Biochemist: The target is the bacterial coenzyme PQQ synthesis protein D, PqqD: MSQFSLEQKILTAPNVLAQDLAGESVLLNIKTEQYFSLDDIGTRMWQTLIEKDSIQSAIDALQVEYQVEPELLQKDVKNLIEELLANELVEVSNS

The starting binder is a nanobody, numbered sequentially along its chain: EVQLVESGGGLVQPGGSLRLSCAASGFTFELFVIAWFRQAPGKEREGVSGIWTLADKTYYADSVKGRFTISSDNAKNTVYLQMNSLRPEDTAVYYCARDYRSGRVTLDESRYRYWGKGTLVTVSS

Backbone model:
């Protein structure tokens, strides 16, 4: 709960390279030399988080795109953010 | 569509060997962790071994270290589990699974979204 709020923005961390492979993604943190791979759904969530001005606006956009229970979507997005933060692939910023 | 098809199960005596295969399709093979899980009758499914070709990493449950070897043939999109020195407690249905996003090799079942149907291994005298 202490890592972020839904009004905050997600930014790609410095020193991260990303490549899309047929709708799946690989991220490389070149500082830590660690890979992180995303399936097609995770790729869309990550892209939307980076594109939107806040986590909440990313969730709203994903809700339009996916027919899924709103509470499940919010939980899935929050879990992804936590994993990306833990791997130093994103940063949280005040919008 | 992601597909995982296990083969190579059978009946073997204690101390014997088997090699299981998992043929994978429908995704970029090297990007994701592929792992073996097993479930003995009346028991919870447990992780056995995993491989992540992209990061050149493998992992083994303590109960199988030194006896089982995981490997891959990337040209055939196939993962192998070589099982040596088999014991009656290795009797189980063995499942091949792929995680949905990977930052490390883990045997935490909750990280695996795609599952094969399993292949039965019976170790009995």
């Amino acid at each position: 709960m202490s890592q972020f709020s839904l009004e905050q923005k997600i930014l790609t961390a410095p020193n991260v390279l990303a490549q899309d492979l047929a709708g799946e993604s690989v991220l490389l943190n070149i500082k830590t030399e660690q890979y992180f791979s995303l399936d097609d759904i995770g790729t869309r969530m990550w892209q939307t988080l980076i594109e939107k001005d806040s986590i909440q606006s990313a969730i709203d956009a994903l809700q339009v795109e996916y027919q899924v229970e709103p509470e499940l979507l919010q939980k899935d997005v929050k879990n992804l953010i936590e994993e990306l933060l833990a791997n130093e692939l994103v940063e949280v910023s005040n919008s | 569509e992601v597909q995982l098809v296990e083969s190579g199960g059978g009946l073997v005596q204690p101390g014997g060997s088997l090699r299981l295969s998992c043929a994978a399709s429908g995704f970029t093979f090297e990007l994701f962790v592929i792992a073996w899980f097993r479930q003995a009758p009346g028991k919870e499914r447990e992780g056995v071994s995993g491989i992540w070709t992209l990061a050149d990493k493998t992992y083994y449950a303590d109960s199988v270290k030194g006896r089982f070897t995981i490997s891959s043939d990337n040209a055939k999109n196939t993962v192998y589990l070589q099982m040596n020195s088999l014991r009656p407690e290795d009797t189980a249905v063995y499942y091949c699974a792929r995680d949905y996003r990977s930052g490390r090799v883990t045997l935490d079942e909750s990280r695996y979204r795609y599952w094969g149907k399993g292949t039965l291994v019976t170790v009995s005298s």

Where do they meet?

Structural biologist: On PqqD's strand residues L21, E24, V26 and Y35 through L38, the loop residue D39, and a helical patch including L80 and E83. All structures and outcomes here are computed, with scoring at the interface, rather than measured.

Biochemist: The first nanobody variant is F32Y+A55R. In CDR1, F32 rests against target E24, S37, L38 and D39, while A55 in CDR2 grazes target Y35. What happens?

Structural biologist: The pair is predicted to destabilize the complex greatly, and no reliable pose emerges. Either the added hydroxyl or the long arginine might be hard to accommodate.

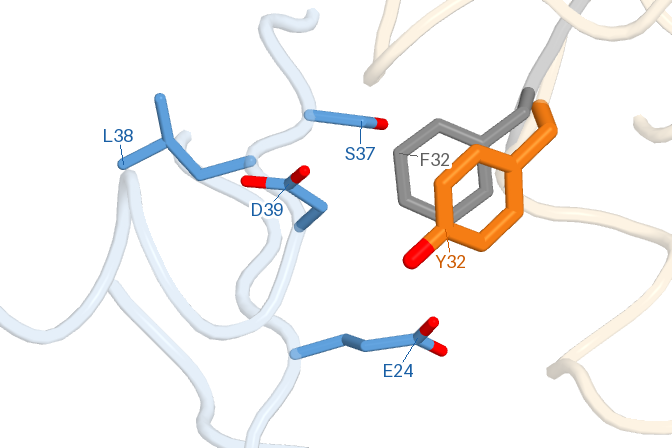
F32Y overlaid on the earlier pose near target E24, S37, L38 and D39, with old side chains gray, new ones orange and target residues blue. These views use one predicted model apiece and draw its polar contacts as dashes; some don't hold up in repeat predictions, and the text doesn't count them.

Biochemist: And Y100W+Y114L, in CDR3? Y100 makes a backbone hydrogen bond with target D39, which Y114 only brushes.

Structural biologist: It scores level with the start, which we keep. W100 retains the bond and reaches target G42, M45, D76 and L80, while L114 makes no lasting contact. Binder R98 and R113 switch salt-bridge partners, so gains and losses may cancel.

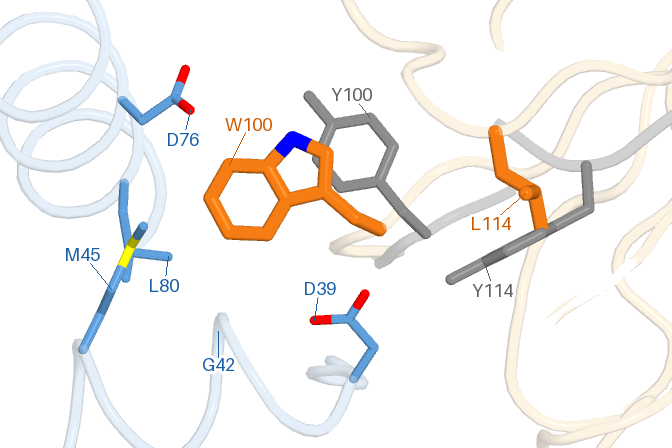
Y100W+Y114L, with target D39, G42, M45, D76 and L80.

Biochemist: What about L54E+S102A? L54 in CDR2 leans on target Y35, and S102 in CDR3 pairs its backbone with target S37.

Structural biologist: That scores far below the start, with no dependable pose. A charge may suit the aromatic contact poorly, or serine's hydroxyl may matter, but the two effects can't be separated.

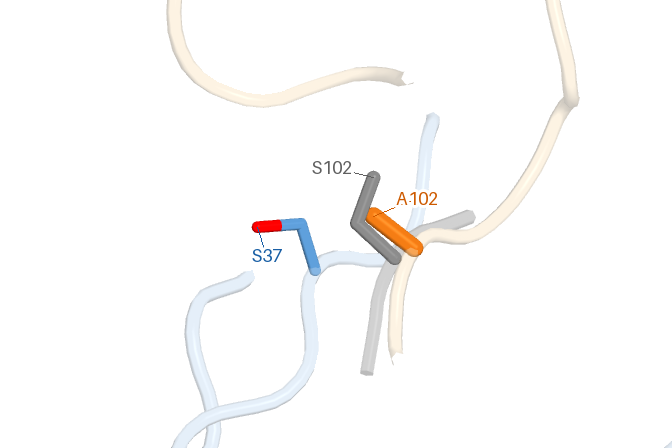
S102A, with target S37.

Biochemist: Next is A55P+D56G in CDR2. A55 skims target Y35, and D56 has no regular partner.

Structural biologist: This is predicted to stabilize the complex and becomes the best design so far. Contacts don't explain it, since P55 still skims Y35 and G56 stays uninvolved. Proline and glycine together may favor a suitable turn.

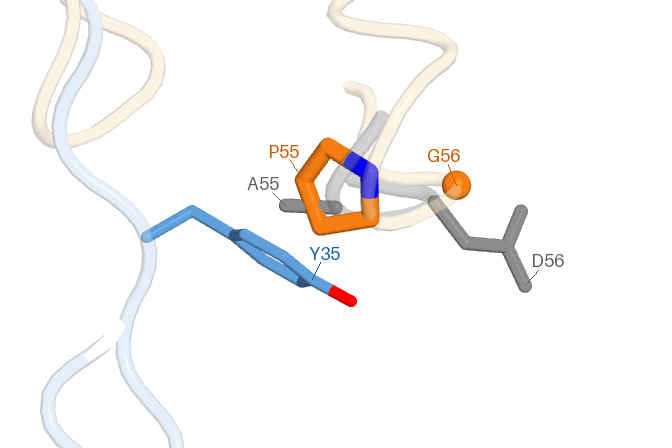
A55P+D56G, with target Y35.

Biochemist: On that background, L31S? This CDR1 leucine nestles against target L21 and V26 and hydrogen-bonds to S37 through backbone.

Structural biologist: It is predicted to destabilize the complex severely, leaving the pose uncertain. Serine is probably too small and polar to cover those two hydrophobic residues.

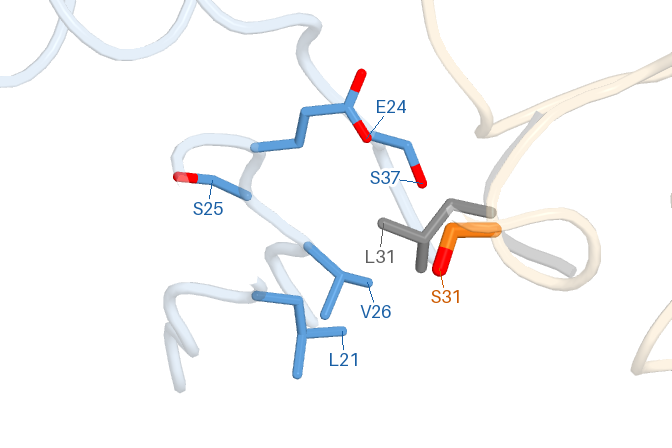
L31S overlaid on the earlier pose, with target L21, E24, S25, V26 and S37.

Biochemist: How about F32V, at the ring lying across target E24 and S37 through D39?

Structural biologist: It scores far below the best design so far and yields no trustworthy pose. Valine is hydrophobic too, but presumably lacks the reach and flat face to span those residues.

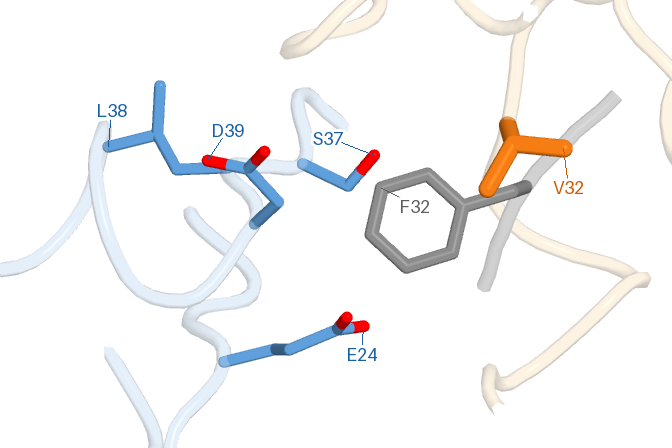
F32V, with target E24, S37, L38 and D39.

Biochemist: And Y100N, where the binder's backbone bonds to target D39?

Structural biologist: The predicted destabilization is large. N100 loses that bond and hardly meets D39, though binder T28 gains hydrogen bonds to target E24, and R98 a salt bridge to D39. Tyrosine and tryptophan both keep the backbone bond, so a large ring may position the loop.

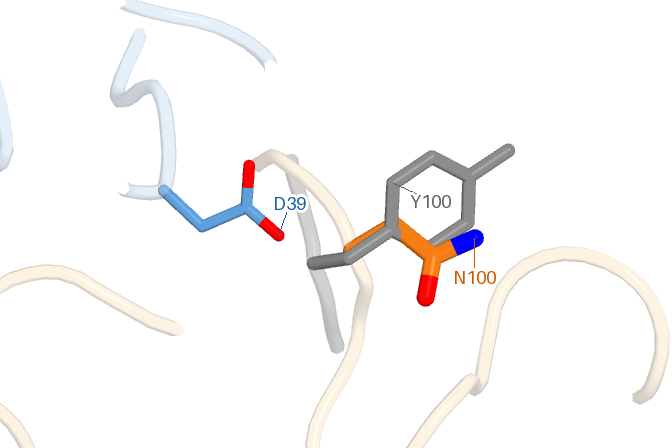
Y100N, with target D39.

Biochemist: What does R101Y do? This CDR3 arginine lies along target F36, L38 and L80 and forms a salt bridge with E83.

Structural biologist: The score is essentially unchanged, so arginine stays. Y101 gives up the salt bridge but packs against all four residues, while contacts around target E24 rearrange. Covering this hydrophobic patch may matter more than carrying a charge.

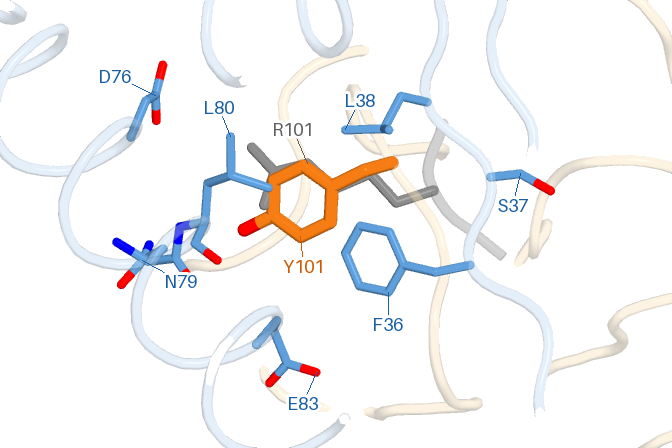
R101Y, with target F36, L38, L80, E83 and their neighbors.

Biochemist: Then T28A in CDR1, where threonine now only lightly touches target L21 and E24?

Structural biologist: It scores above the best design so far and is carried forward. A28 keeps just a glancing contact with L21. With no new interaction, the cause is unclear, though the threonine's hydroxyl appears dispensable.

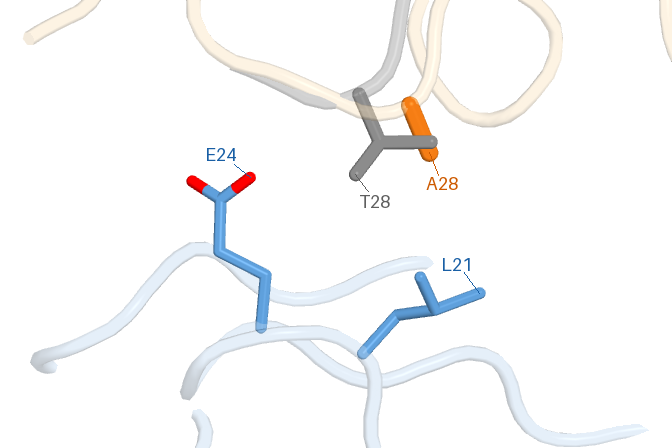
T28A, with target L21 and E24.

Biochemist: Consider L54I+G103K. L54 sits against target Y35, and G103 in CDR3 grazes Y35 and F36.

Structural biologist: Together they are predicted to destabilize the complex sharply. Yet I54 still meets Y35, and K103 packs against F36 and adds a salt bridge to target E83. Isoleucine's branching or lysine's length might strain the fit, but the contacts don't tell us.

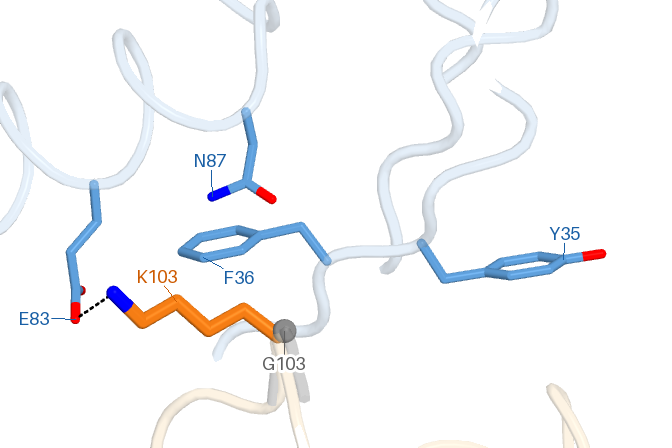
G103K, with target Y35, F36, E83 and N87.

Biochemist: What of L31S with A28 in place? Here the leucine contacts target V26 and keeps its backbone bond to S37.

Structural biologist: Again it scores far below the best design so far, without a credible pose. The apparent need for a hydrophobic side chain holds on both backgrounds.

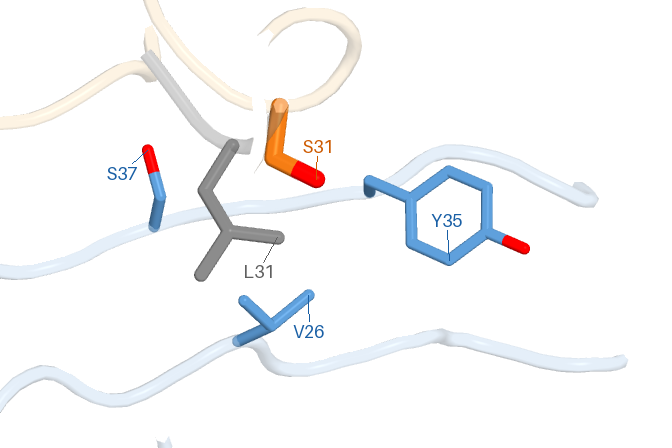
L31S, with target V26, Y35 and S37.

Biochemist: And S102V, at the backbone pairing with target S37?

Structural biologist: It is predicted to destabilize the complex substantially. The pairing survives and contacts even appear elsewhere, including binder R101 with target D76, so they don't account for the drop. Perhaps a branched side chain is awkward this close to the strand.

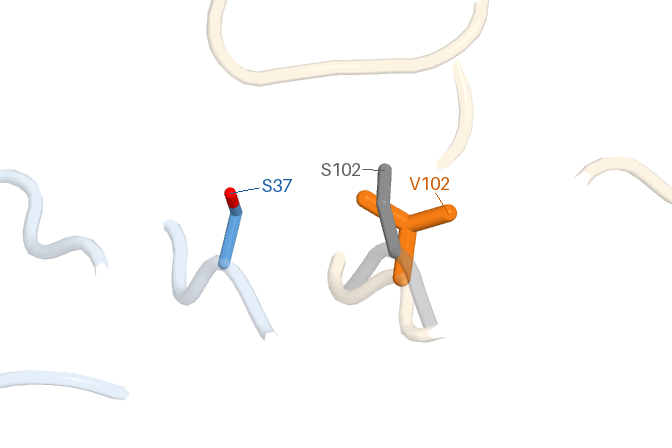
S102V, with target S37.

Biochemist: How does G103S fare, at the glycine just brushing target Y35 and F36?

Structural biologist: It is predicted to stabilize the complex, giving a new best design so far. S103 packs against F36, so a small side chain plausibly fills a gap and steadies the loop. Lysine reached F36 too, but may have been too long, or hampered by L54I.

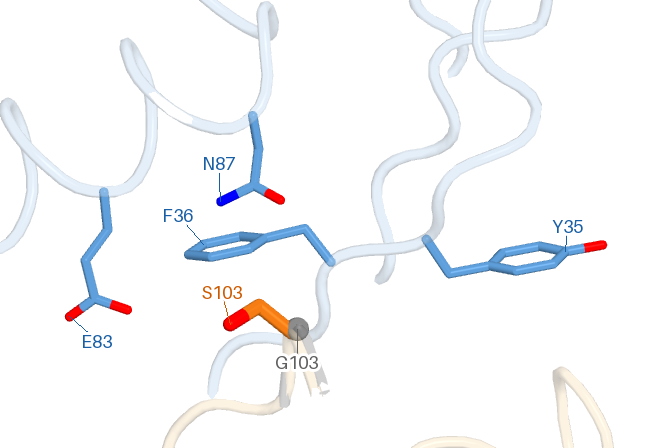
G103S, with target Y35, F36, E83 and N87.

Biochemist: What about A28Y, where alanine makes slight contact with target L21?

Structural biologist: It scores about the same, and alanine stays. Y28 does settle against L21, but extra packing at this apparently peripheral position seems to add little.

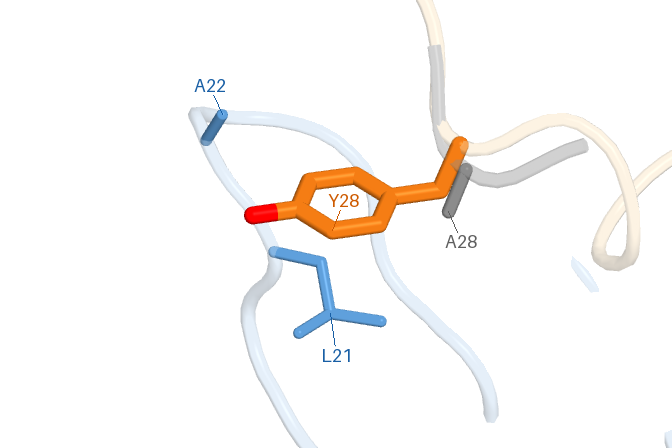
A28Y, with target L21 and A22.

Biochemist: And S102N, putting a polar amide at the residue paired with target S37?

Structural biologist: That scores below the best design so far, though the drop is milder than valine's. The backbone bond persists. Both replacements are larger than serine, which suggests limited room.

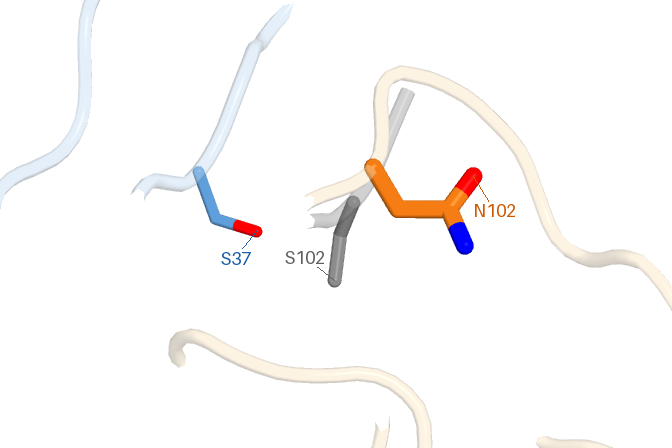
S102N, with target S37.

Biochemist: What about L31D+L54M? L31 covers target L21 and V26 and bonds to S37, while L54 meets Y35.

Structural biologist: The pair is predicted to destabilize the complex heavily, and the pose is unresolved. Aspartate against a hydrophobic patch is a likely culprit, given serine's result there, but methionine's share is unknown.

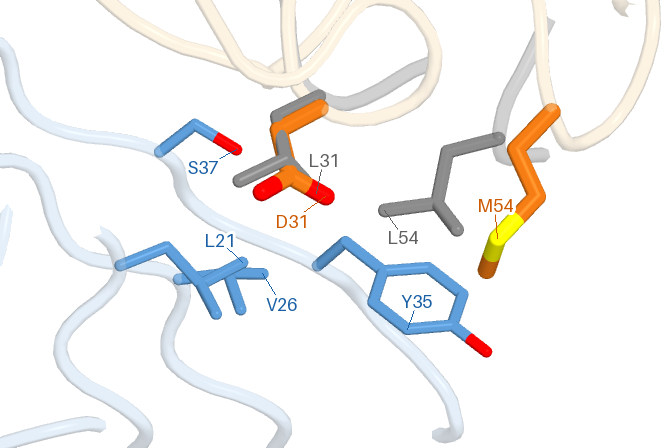
L31D+L54M overlaid on the earlier pose, with target L21, V26, Y35 and S37.

Biochemist: Which design is best overall?

Structural biologist: T28A+A55P+D56G+G103S, which scores far above the start and has a confidently predicted interface: EVQLVESGGGLVQPGGSLRLSCAASGFAFELFVIAWFRQAPGKEREGVSGIWTLPGKTYYADSVKGRFTISSDNAKNTVYLQMNSLRPEDTAVYYCARDYRSSRVTLDESRYRYWGKGTLVTVSS

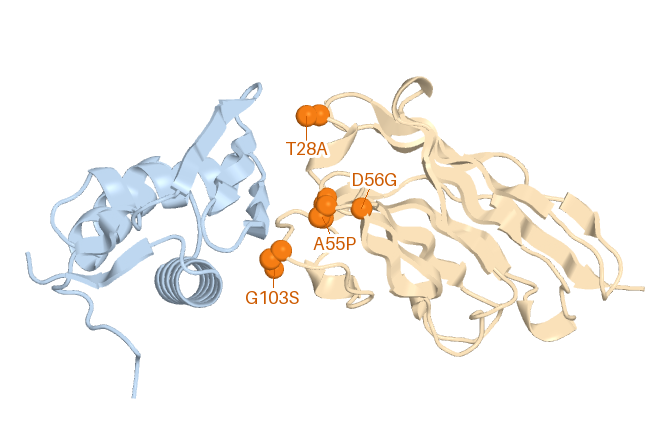
The final complex, with the target pale blue, the binder pale orange and side chains differing from the start as orange spheres.

Biochemist: So what does PqqD want from a binder?

Structural biologist: The predictions favor backbone hydrogen bonds from binder 102 to target S37 and from 100 to D39, with well-fitted packing around them. They favor leucine at 31 against target L21 and V26, phenylalanine at 32 across E24 and S37 through D39, and a large aromatic at 100. Position 101 takes arginine or tyrosine over target F36, L38 and L80, while serine suits 102 and also 103, beside F36.

Binder W52 and L54 cover target Y35, and R98 and R111 form salt bridges with target E24 and E83, though none was edited alone. Proline and glycine at 55 and 56 are favored as a pair, and alanine suffices at 28.

The predictions argue against a small polar residue at 31 or 100, shrinking 32, and enlarging 102. They also caution against trusting added contacts alone, since several variants gain them without scoring higher.